# A nanobody against a DUF427 protein

The starting design is a nanobody (VHH) that sits against a DUF427 domain-containing protein from Hyphomicrobiales, using its framework and two binding loops, CDR2 and CDR3.

Target sequence: MKTSGNPSPGFARNPGKSISVAPYEGTVTVRSGDRIIADSGRAKLLTEVPYPPVLYVPFGDIDFGALEKTSTSTHCPYKGDASYWSVKGGAKDAMWAYEAPFDEMAEIKDHGAFYPDRVTVETR

Starting nanobody: EVQLLESGGGEVQPGGSLRLSCAASGFTSDLYNMSWYRQAPGKQREWVSEIDYLGITFYAESVKGRFTISRDNAKNTLYLQMSSLRAEDTAVYYCAKRLPGAVSGPRAHWGQGTLVTVKP

Folding the sequences together gives this model.
């Protein structure tokens, strides 16, 4: 456990911001062509009004052998810095993840989320 | 078609000021989170500042009190007012749009960048 804390400047400035994370009750399969990139029954569903919900898949259920980490990084004042991965031989920057999220977003630490216009995301 | 065009870069003495502009087209920028990033030679691109769709502003610790982000919705233009510039502020500055909705993710559309050089 980190002793210094890493509070979100976003929630400090806007405590009314609603971001919730809950277990997803179903399975998520992520494919690039015929290749399965992820297959998980342990995904989390992030809900952030006004945006559509996002499925976050734990790293343990992701085939990192099919992915290559890129130098792309973005910042969210609520969540932290996102790292990005491309599909090897496929779509660029198709997955993002928060490897060191702010404290309020600890539930999505080391979970990958996928762009559905860059890979196929199927739910059951 | 989303396009972002940065301008306003140049050479400046330490302690000086510059205002960067980012002209947006192909979308209405006040519906999105808009950000500035910078990349110094040999370093990774780093986040500098953001103004969210509610108009709430955020700053990296290294620029707090010296930089001000704003936008002019009538001109669809994002600004970064930089003051008290230091040598470590030398970088190519990029504006970025974060796509709406969680399905689109934190994907950034980047401009071409504008160079800021702070000289001794």
């Amino acid at each position: 456990m980190k002793t210094s804390g890493n509070p979100s400047p976003g929630f400090a400035r806007n405590p009314g911001k609603s971001i919730s994370v809950a277990p997803y009750e179903g399975t998520v399969t992520v494919r690039s062509g015929d290749r399965i990139i992820a297959d998980s029954g342990r995904a989390k569903l992030l809900t952030e009004v006004p945006y559509p919900p996002v499925l976050y898949v734990p790293f343990g259920d992701i085939d990192f052998g099919a992915l290559e980490k890129t130098s792309t990084s973005t910042h969210c004042p609520y969540k932290g810095d996102a790292s990005y991965w491309s599909v090897k031989g496929g779509a660029k920057d198709a997955m993002w993840a928060y490897e060191a999220p702010f404290d309020e977003m600890a539930e999505i630490k080391d979970h990958g989320a996928f762009y559905p216009d860059r890979v196929t995301v199927e739910t059951r | 078609e989303v396009q972002l065009l940065e301008s306003g870069g140049g050479e400046v003495q330490p302690g000086g000021s510059l205002r960067l502009s980012c002209a947006a087209s192909g979308f209405t920028s006040d519906l999105y989170n808009m950000s500035w990033y910078r990349q110094a030679p040999g370093k990774q691109r780093e986040w500098v500042s953001e103004i969210d769709y509610l108009g709430i502003t955020f700053y990296a610790e290294s620029v707090k009190g010296r930089f001000t982000i704003s936008r002019d919705n009538a001109k669809n233009t994002l600004y970064l007012q930089m003051s008290s510039l230091r040598a470590e502020d030398t970088a190519v500055y990029y504006c970025a749009k974060r796509l709406p909705g969680a399905v689109s993710g934190p994907r950034a559309h980047w401009g071409q960048g504008t160079l800021v050089t702070v000289k001794p």

Numbering is sequential along each chain, and residues belong to the nanobody unless marked as the target's. Framework residues Tyr37 and Trp47 rest on the target strand carrying Thr74 and His75. CDR2 meets target Arg13 and Pro77, while CDR3 reaches target Tyr51, Tyr84, Trp96 and Tyr115.

All structures and changes in binding here come from computation, not measurement. Each round makes substitutions in the incumbent, the best design so far, and is compared with it.

## CDR2 and CDR3 position 106

Round 1. What happens with p.Phe58Leu in CDR2 and p.Pro106Glu in CDR3?

Prediction: A large loss of binding. In the incumbent, Phe58 lies against target Pro9, Gly10, Arg13 and Pro77, while Pro106 touches target Trp96 and hydrogen-bonds through its backbone to target Tyr84. The variant cannot be placed reliably, so its contacts are unknown. Losing either ring could be responsible.

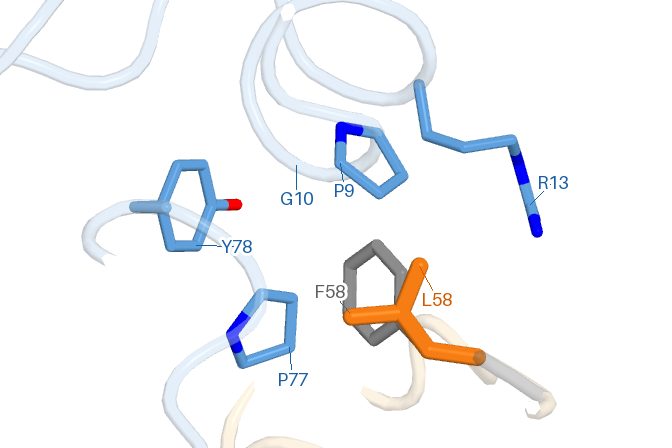
The p.Phe58Leu site, with the old side chain gray, the new one orange, and target residues including Arg13 and Pro77 blue. These views use one predicted model apiece and draw its polar contacts as dashes; only those that persist from model to model count as bonds in the text.

Round 2. How does the CDR2 charge reversal p.Glu50Arg fare?

Prediction: Binding is greatly reduced. Glu50 sits against target Pro77, and with arginine no dependable complex emerges. The longer, positive side chain may not fit there, though size and charge cannot be separated.

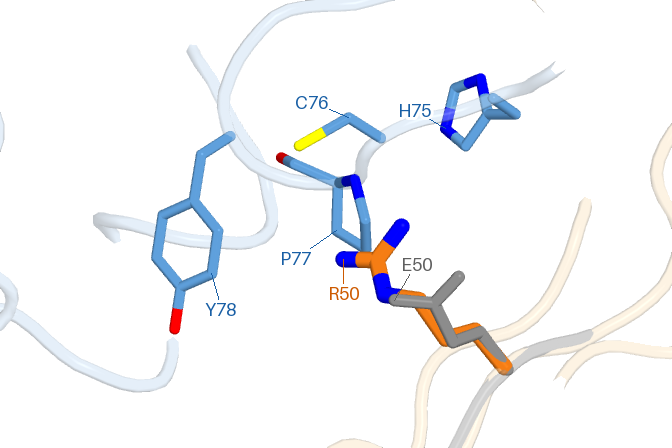
The p.Glu50Arg site beside target His75, Cys76, Pro77 and Tyr78.

Round 3. What follows from p.Phe58Asn with p.Pro106Met?

Prediction: The loss is large, and the variant's position is uncertain. Small, polar asparagine probably cannot replace a phenyl ring between the target's Gly10–Arg13 helix and Pro77, but methionine may share the blame.

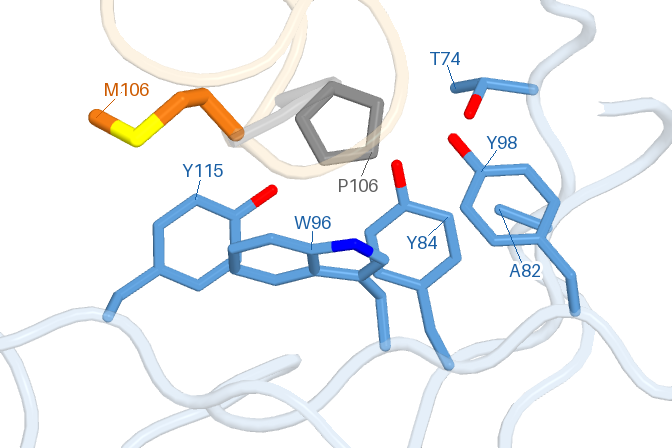
The p.Pro106Met site near target Tyr84, Trp96 and Tyr115.

Round 4. What do the hydrophobic substitutions p.Glu50Val and p.Pro106Leu do?

Prediction: Binding is reduced. The original residues touch target Pro77 and Trp96, respectively. Without a trustworthy model of the variant, contacts cannot show which replacement is costly.

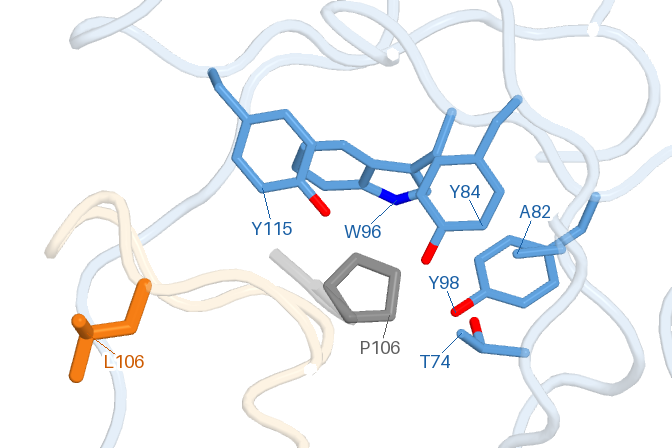
The p.Pro106Leu site near target Tyr84, Trp96 and Tyr115.

## CDR3 and the target's aromatic surface

Round 5. What is the effect of p.Ala102Trp with p.Arg107Leu?

Prediction: Binding is essentially unchanged, and the starting design remains the incumbent. Ala102 only grazes target Tyr51 and Trp96, whereas tryptophan rests on target Pro52. Leu107 meets target Tyr84, giving up arginine's contact with target Tyr115 and salt bridge to target Asp117, but also removing a positive charge near target Arg118. These effects may cancel.

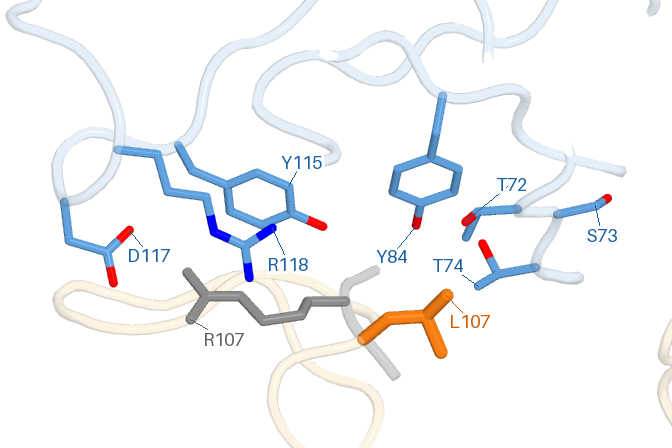
The p.Arg107Leu site with target Tyr84, Tyr115, Asp117 and Arg118.

Round 6. What comes of replacing two prolines, through p.Pro100Leu and p.Pro106Lys?

Prediction: Binding is sharply reduced. The prolines lie against target Tyr51 and Trp96, respectively, and the variant finds no convincing placement. Proline restricts the backbone, so the loop may lose shape as well as contact.

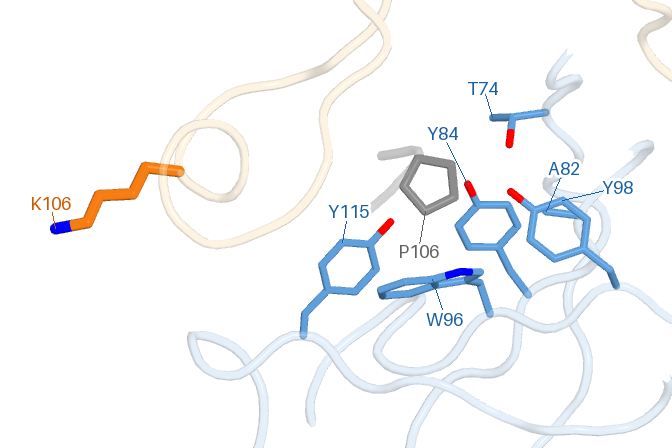
The p.Pro106Lys site near target Tyr84, Trp96 and Tyr115.

Round 7. How does the design respond to p.Pro106Gly with p.Ala108Pro?

Prediction: A large gain, and both substitutions enter the incumbent. Gly106 gives up proline's contacts with target Tyr84 and Trp96 and merely brushes target Tyr115. Pro108 settles on target Thr74 and Tyr84, where alanine hardly reached the threonine.

The nanobody shifts, bringing Leu99 onto target Tyr51, Ala102 onto target Trp96, and Ser104 into a hydrogen bond with target Asp117. Flexibility at 106 and rigidity at 108 may seat the loop better, but neither substitution can be credited alone.

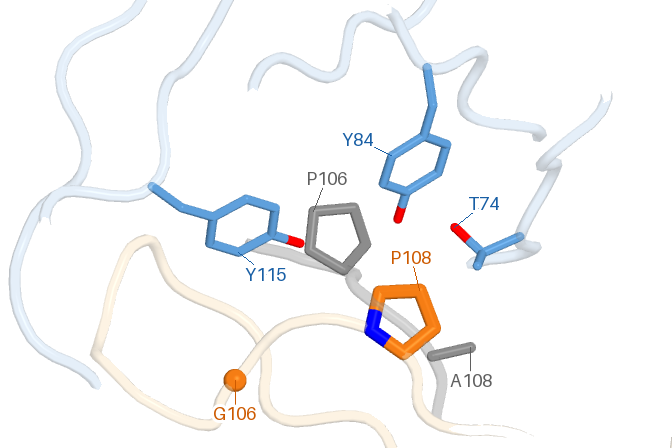
The p.Pro106Gly and p.Ala108Pro sites with target Thr74, Tyr84 and Tyr115.

Round 8. What do p.Leu99Val and p.Gly101Asn do together?

Prediction: Binding is greatly reduced. Valine still touches target Tyr51, and asparagine, like glycine, only skims target Val54, Trp96 and Tyr115. Further along, Ala102 leaves target Trp96 and Ser104 loses its hydrogen bond to target Asp117, suggesting a disturbed loop.

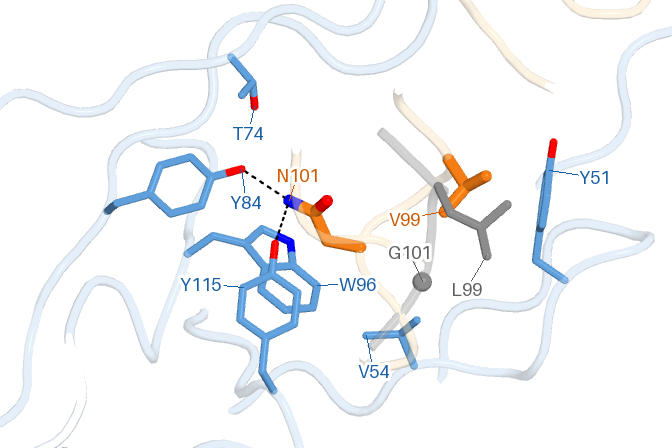
The p.Leu99Val and p.Gly101Asn sites with target Tyr51, Val54 and Trp96.

Round 9. What happens with the longer side chains of p.Ala102Met and p.Gly106Lys?

Prediction: A large loss. Methionine exchanges alanine's packing against target Trp96 for glancing contacts in that area, and lysine finds no lasting partner where glycine brushed target Tyr115. Glu50 gains contact with target Pro77, but Pro108 leaves target Tyr84. The added length may unseat CDR3.

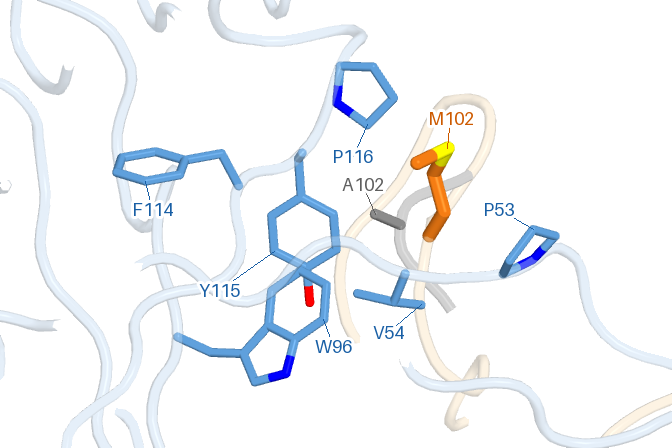
The p.Ala102Met site among target Pro53, Val54, Trp96 and Pro116.

Round 10. How does p.Arg98His, near the start of CDR3, fare?

Prediction: Binding is reduced. Arg98 reaches target Thr74, while the shorter histidine holds no consistent contact. Pro100, Ala102 and Ser104 also lose interactions with target Tyr51, Trp96 and Asp117, respectively. Arginine's reach plausibly helps position the whole loop.

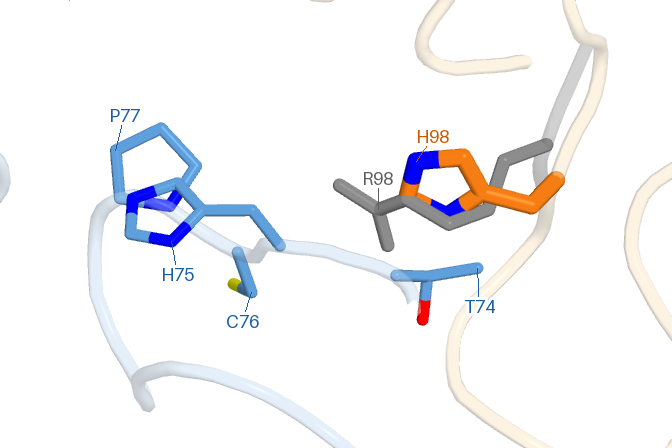
The p.Arg98His site beside target Thr74, His75, Cys76 and Pro77.

Round 11. What results from p.Gly106Asp with p.Arg107Ile?

Prediction: The loss is large. Locally, little explains it: Asp106 adds a backbone hydrogen bond to target Tyr115, and Ile107 keeps arginine's packing against target Tyr115 and Arg118, adds target Asp93 and removes the like-charge pairing. Glu50 also gains target Pro77. However, Ser104 parts from target Asp117 and Pro108 from target Tyr84, which may matter more.

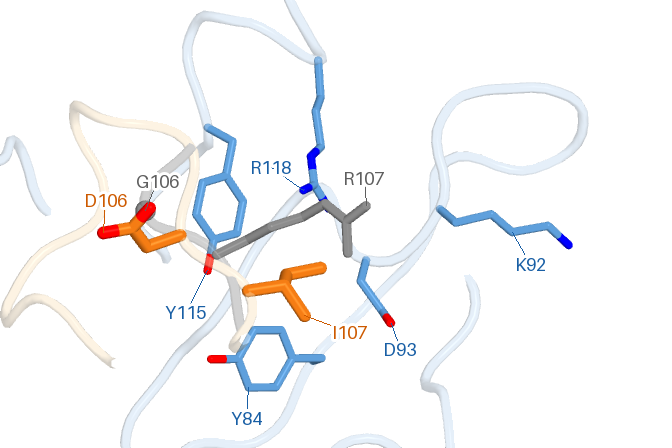
The p.Gly106Asp and p.Arg107Ile sites with target Asp93, Tyr115 and Arg118.

Round 12. What does p.Gly101Val do on its own?

Prediction: Binding is improved, and Val101 joins the incumbent. Where glycine scarcely meets the surface, valine nestles against target Tyr51, Pro52 and Val54. Its compact, nonpolar branches probably suit this hydrophobic patch, which polar asparagine did not engage closely in round 8. Pro100 also gains target Glu48, while Leu31 in CDR1 meets target Pro50 and forms a backbone hydrogen bond to target Tyr51.

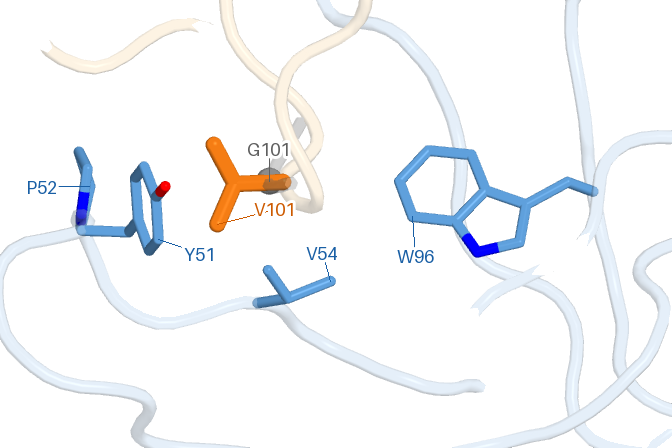
The p.Gly101Val site with target Tyr51, Pro52, Val54 and Trp96.

## Contacts across the CDRs

Round 13. What follows from p.Phe58Asp in CDR2 and p.Pro108Ile in CDR3?

Prediction: Binding is sharply reduced. Phe58 spans target Gly10, Arg13, Pro77 and Tyr78, and Pro108 covers target Thr74 and Tyr84. The variant has no reliable placement. Burying a charge at 58 or freeing the backbone at 108 could each be costly.

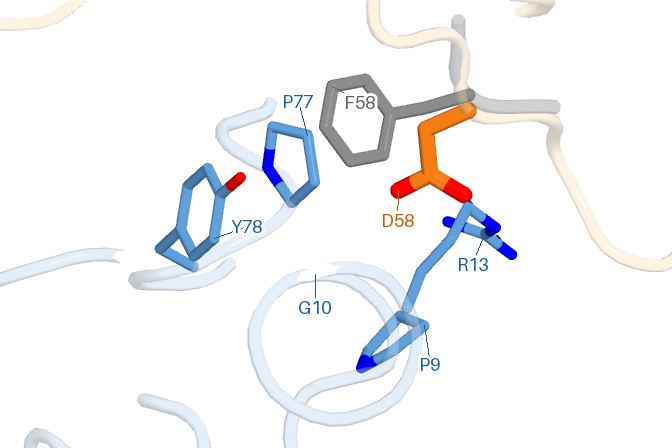
The p.Phe58Asp site among target Gly10, Arg13, Pro77 and Tyr78.

Round 14. How do p.Tyr53Ile in CDR2 and p.Ala102Tyr in CDR3 fare?

Prediction: A large loss. Tyr53 lies against target Pro50 and Tyr51, whereas isoleucine just grazes the latter. Tyr102 trades target Trp96 for target Pro52, Val54 and Pro116, and the Leu31 and Pro100 contacts gained in round 12 disappear. Bulk at 102 need not be the cause, since tryptophan was tolerated in round 5, albeit in a different background.

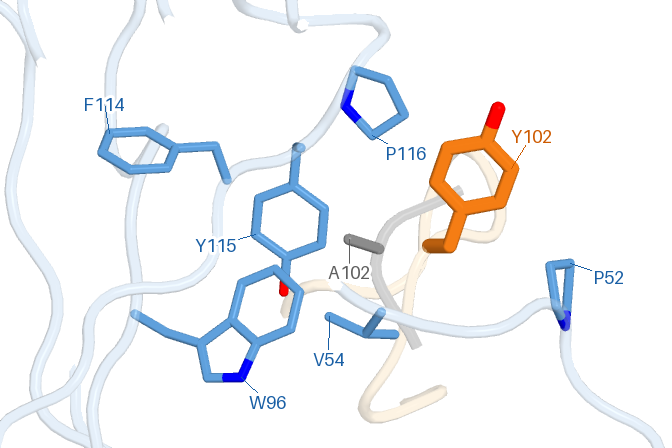
The p.Ala102Tyr site with target Pro52, Val54, Trp96 and Pro116.

Round 15. What is the effect of p.Asn33Ile in CDR1 with p.Tyr53Leu in CDR2?

Prediction: A gain in binding, and both substitutions are carried forward. Ile33, like asparagine, only brushes target Tyr51. Leu53 keeps hold of that tyrosine but releases target Pro50. Thr57 gains a backbone hydrogen bond to target Arg13 as Ile56 loses contact with it, and Leu31 leaves target Pro50 and Tyr51. This mixed exchange does not clearly explain the gain.

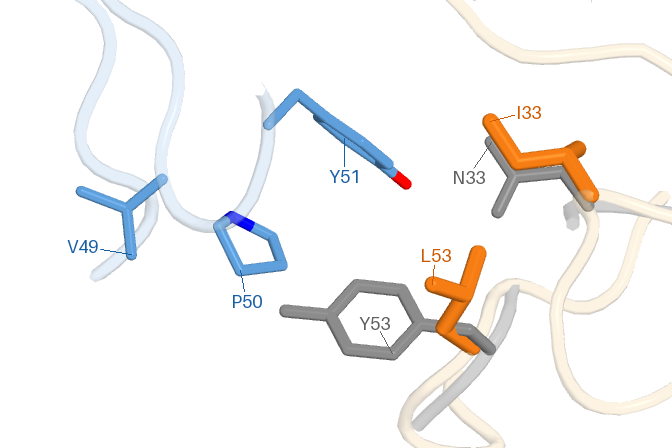
The p.Asn33Ile and p.Tyr53Leu sites beside target Val49, Pro50 and Tyr51.

Round 16. What do p.Arg98Asn and p.Gly106Trp do in CDR3?

Prediction: Binding is greatly reduced. The incumbent's Arg98 hydrogen-bonds to the backbone of target His75, while asparagine makes no stable contact. Tryptophan, like glycine, only skims target Tyr115. The nanobody shifts: Ile56 gains target Arg13 and Asn14, Val101 moves from target Tyr51 to target Trp96, and Ala102 and Pro108 lose target Trp96 and Tyr84, respectively. Lost reach, added bulk or both may displace the loop.

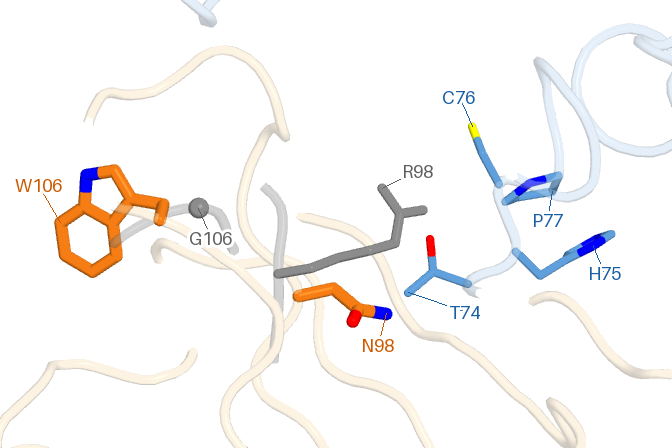
The p.Arg98Asn and p.Gly106Trp sites, shown with target Thr74, His75, Cys76 and Pro77.

## The whole interface

The best design is the incumbent from round 15, carrying p.Asn33Ile, p.Tyr53Leu, p.Gly101Val, p.Pro106Gly and p.Ala108Pro. Its predicted binding is greatly improved over the start, and its interface is modelled with confidence.

Final nanobody: EVQLLESGGGEVQPGGSLRLSCAASGFTSDLYIMSWYRQAPGKQREWVSEIDLLGITFYAESVKGRFTISRDNAKNTLYLQMSSLRAEDTAVYYCAKRLPVAVSGGRPHWGQGTLVTVKP

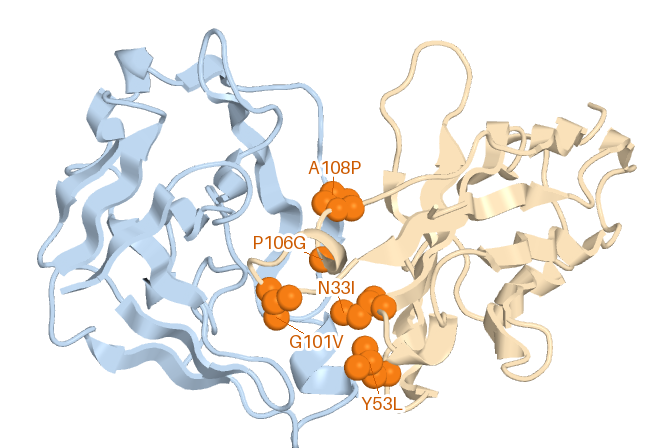
The final complex, with the target pale blue, the nanobody pale orange, and side chains that differ from the start as orange spheres.

Around the target's Thr74–Pro77 stretch, the predictions favor keeping Glu50 and the long Arg98, each supported by a single substitution. They also favor aromatic Phe58, although it is only ever replaced alongside another residue. Tyr37, Trp47 and Trp110 supply framework contacts there, but are never varied.

Around target Tyr51, the predictions favor nonpolar side chains: Leu53 (introduced with Ile33), Leu99, Pro100 and, most directly, Val101. Further along CDR3, they favor flexible Gly106 paired with rigid Pro108. In that arrangement Pro108 rests on target Thr74 and Tyr84, small Ala102 meets target Trp96, and Ser104 and Arg107 engage target Asp117.

The predictions disfavor arginine at 50 and shorter side chains at 98 and, on paired evidence only, smaller residues at 58 and larger ones at 106. They also argue against adding a local contact when it pulls the rest of CDR3 away from target Tyr51, Tyr84 or Trp96.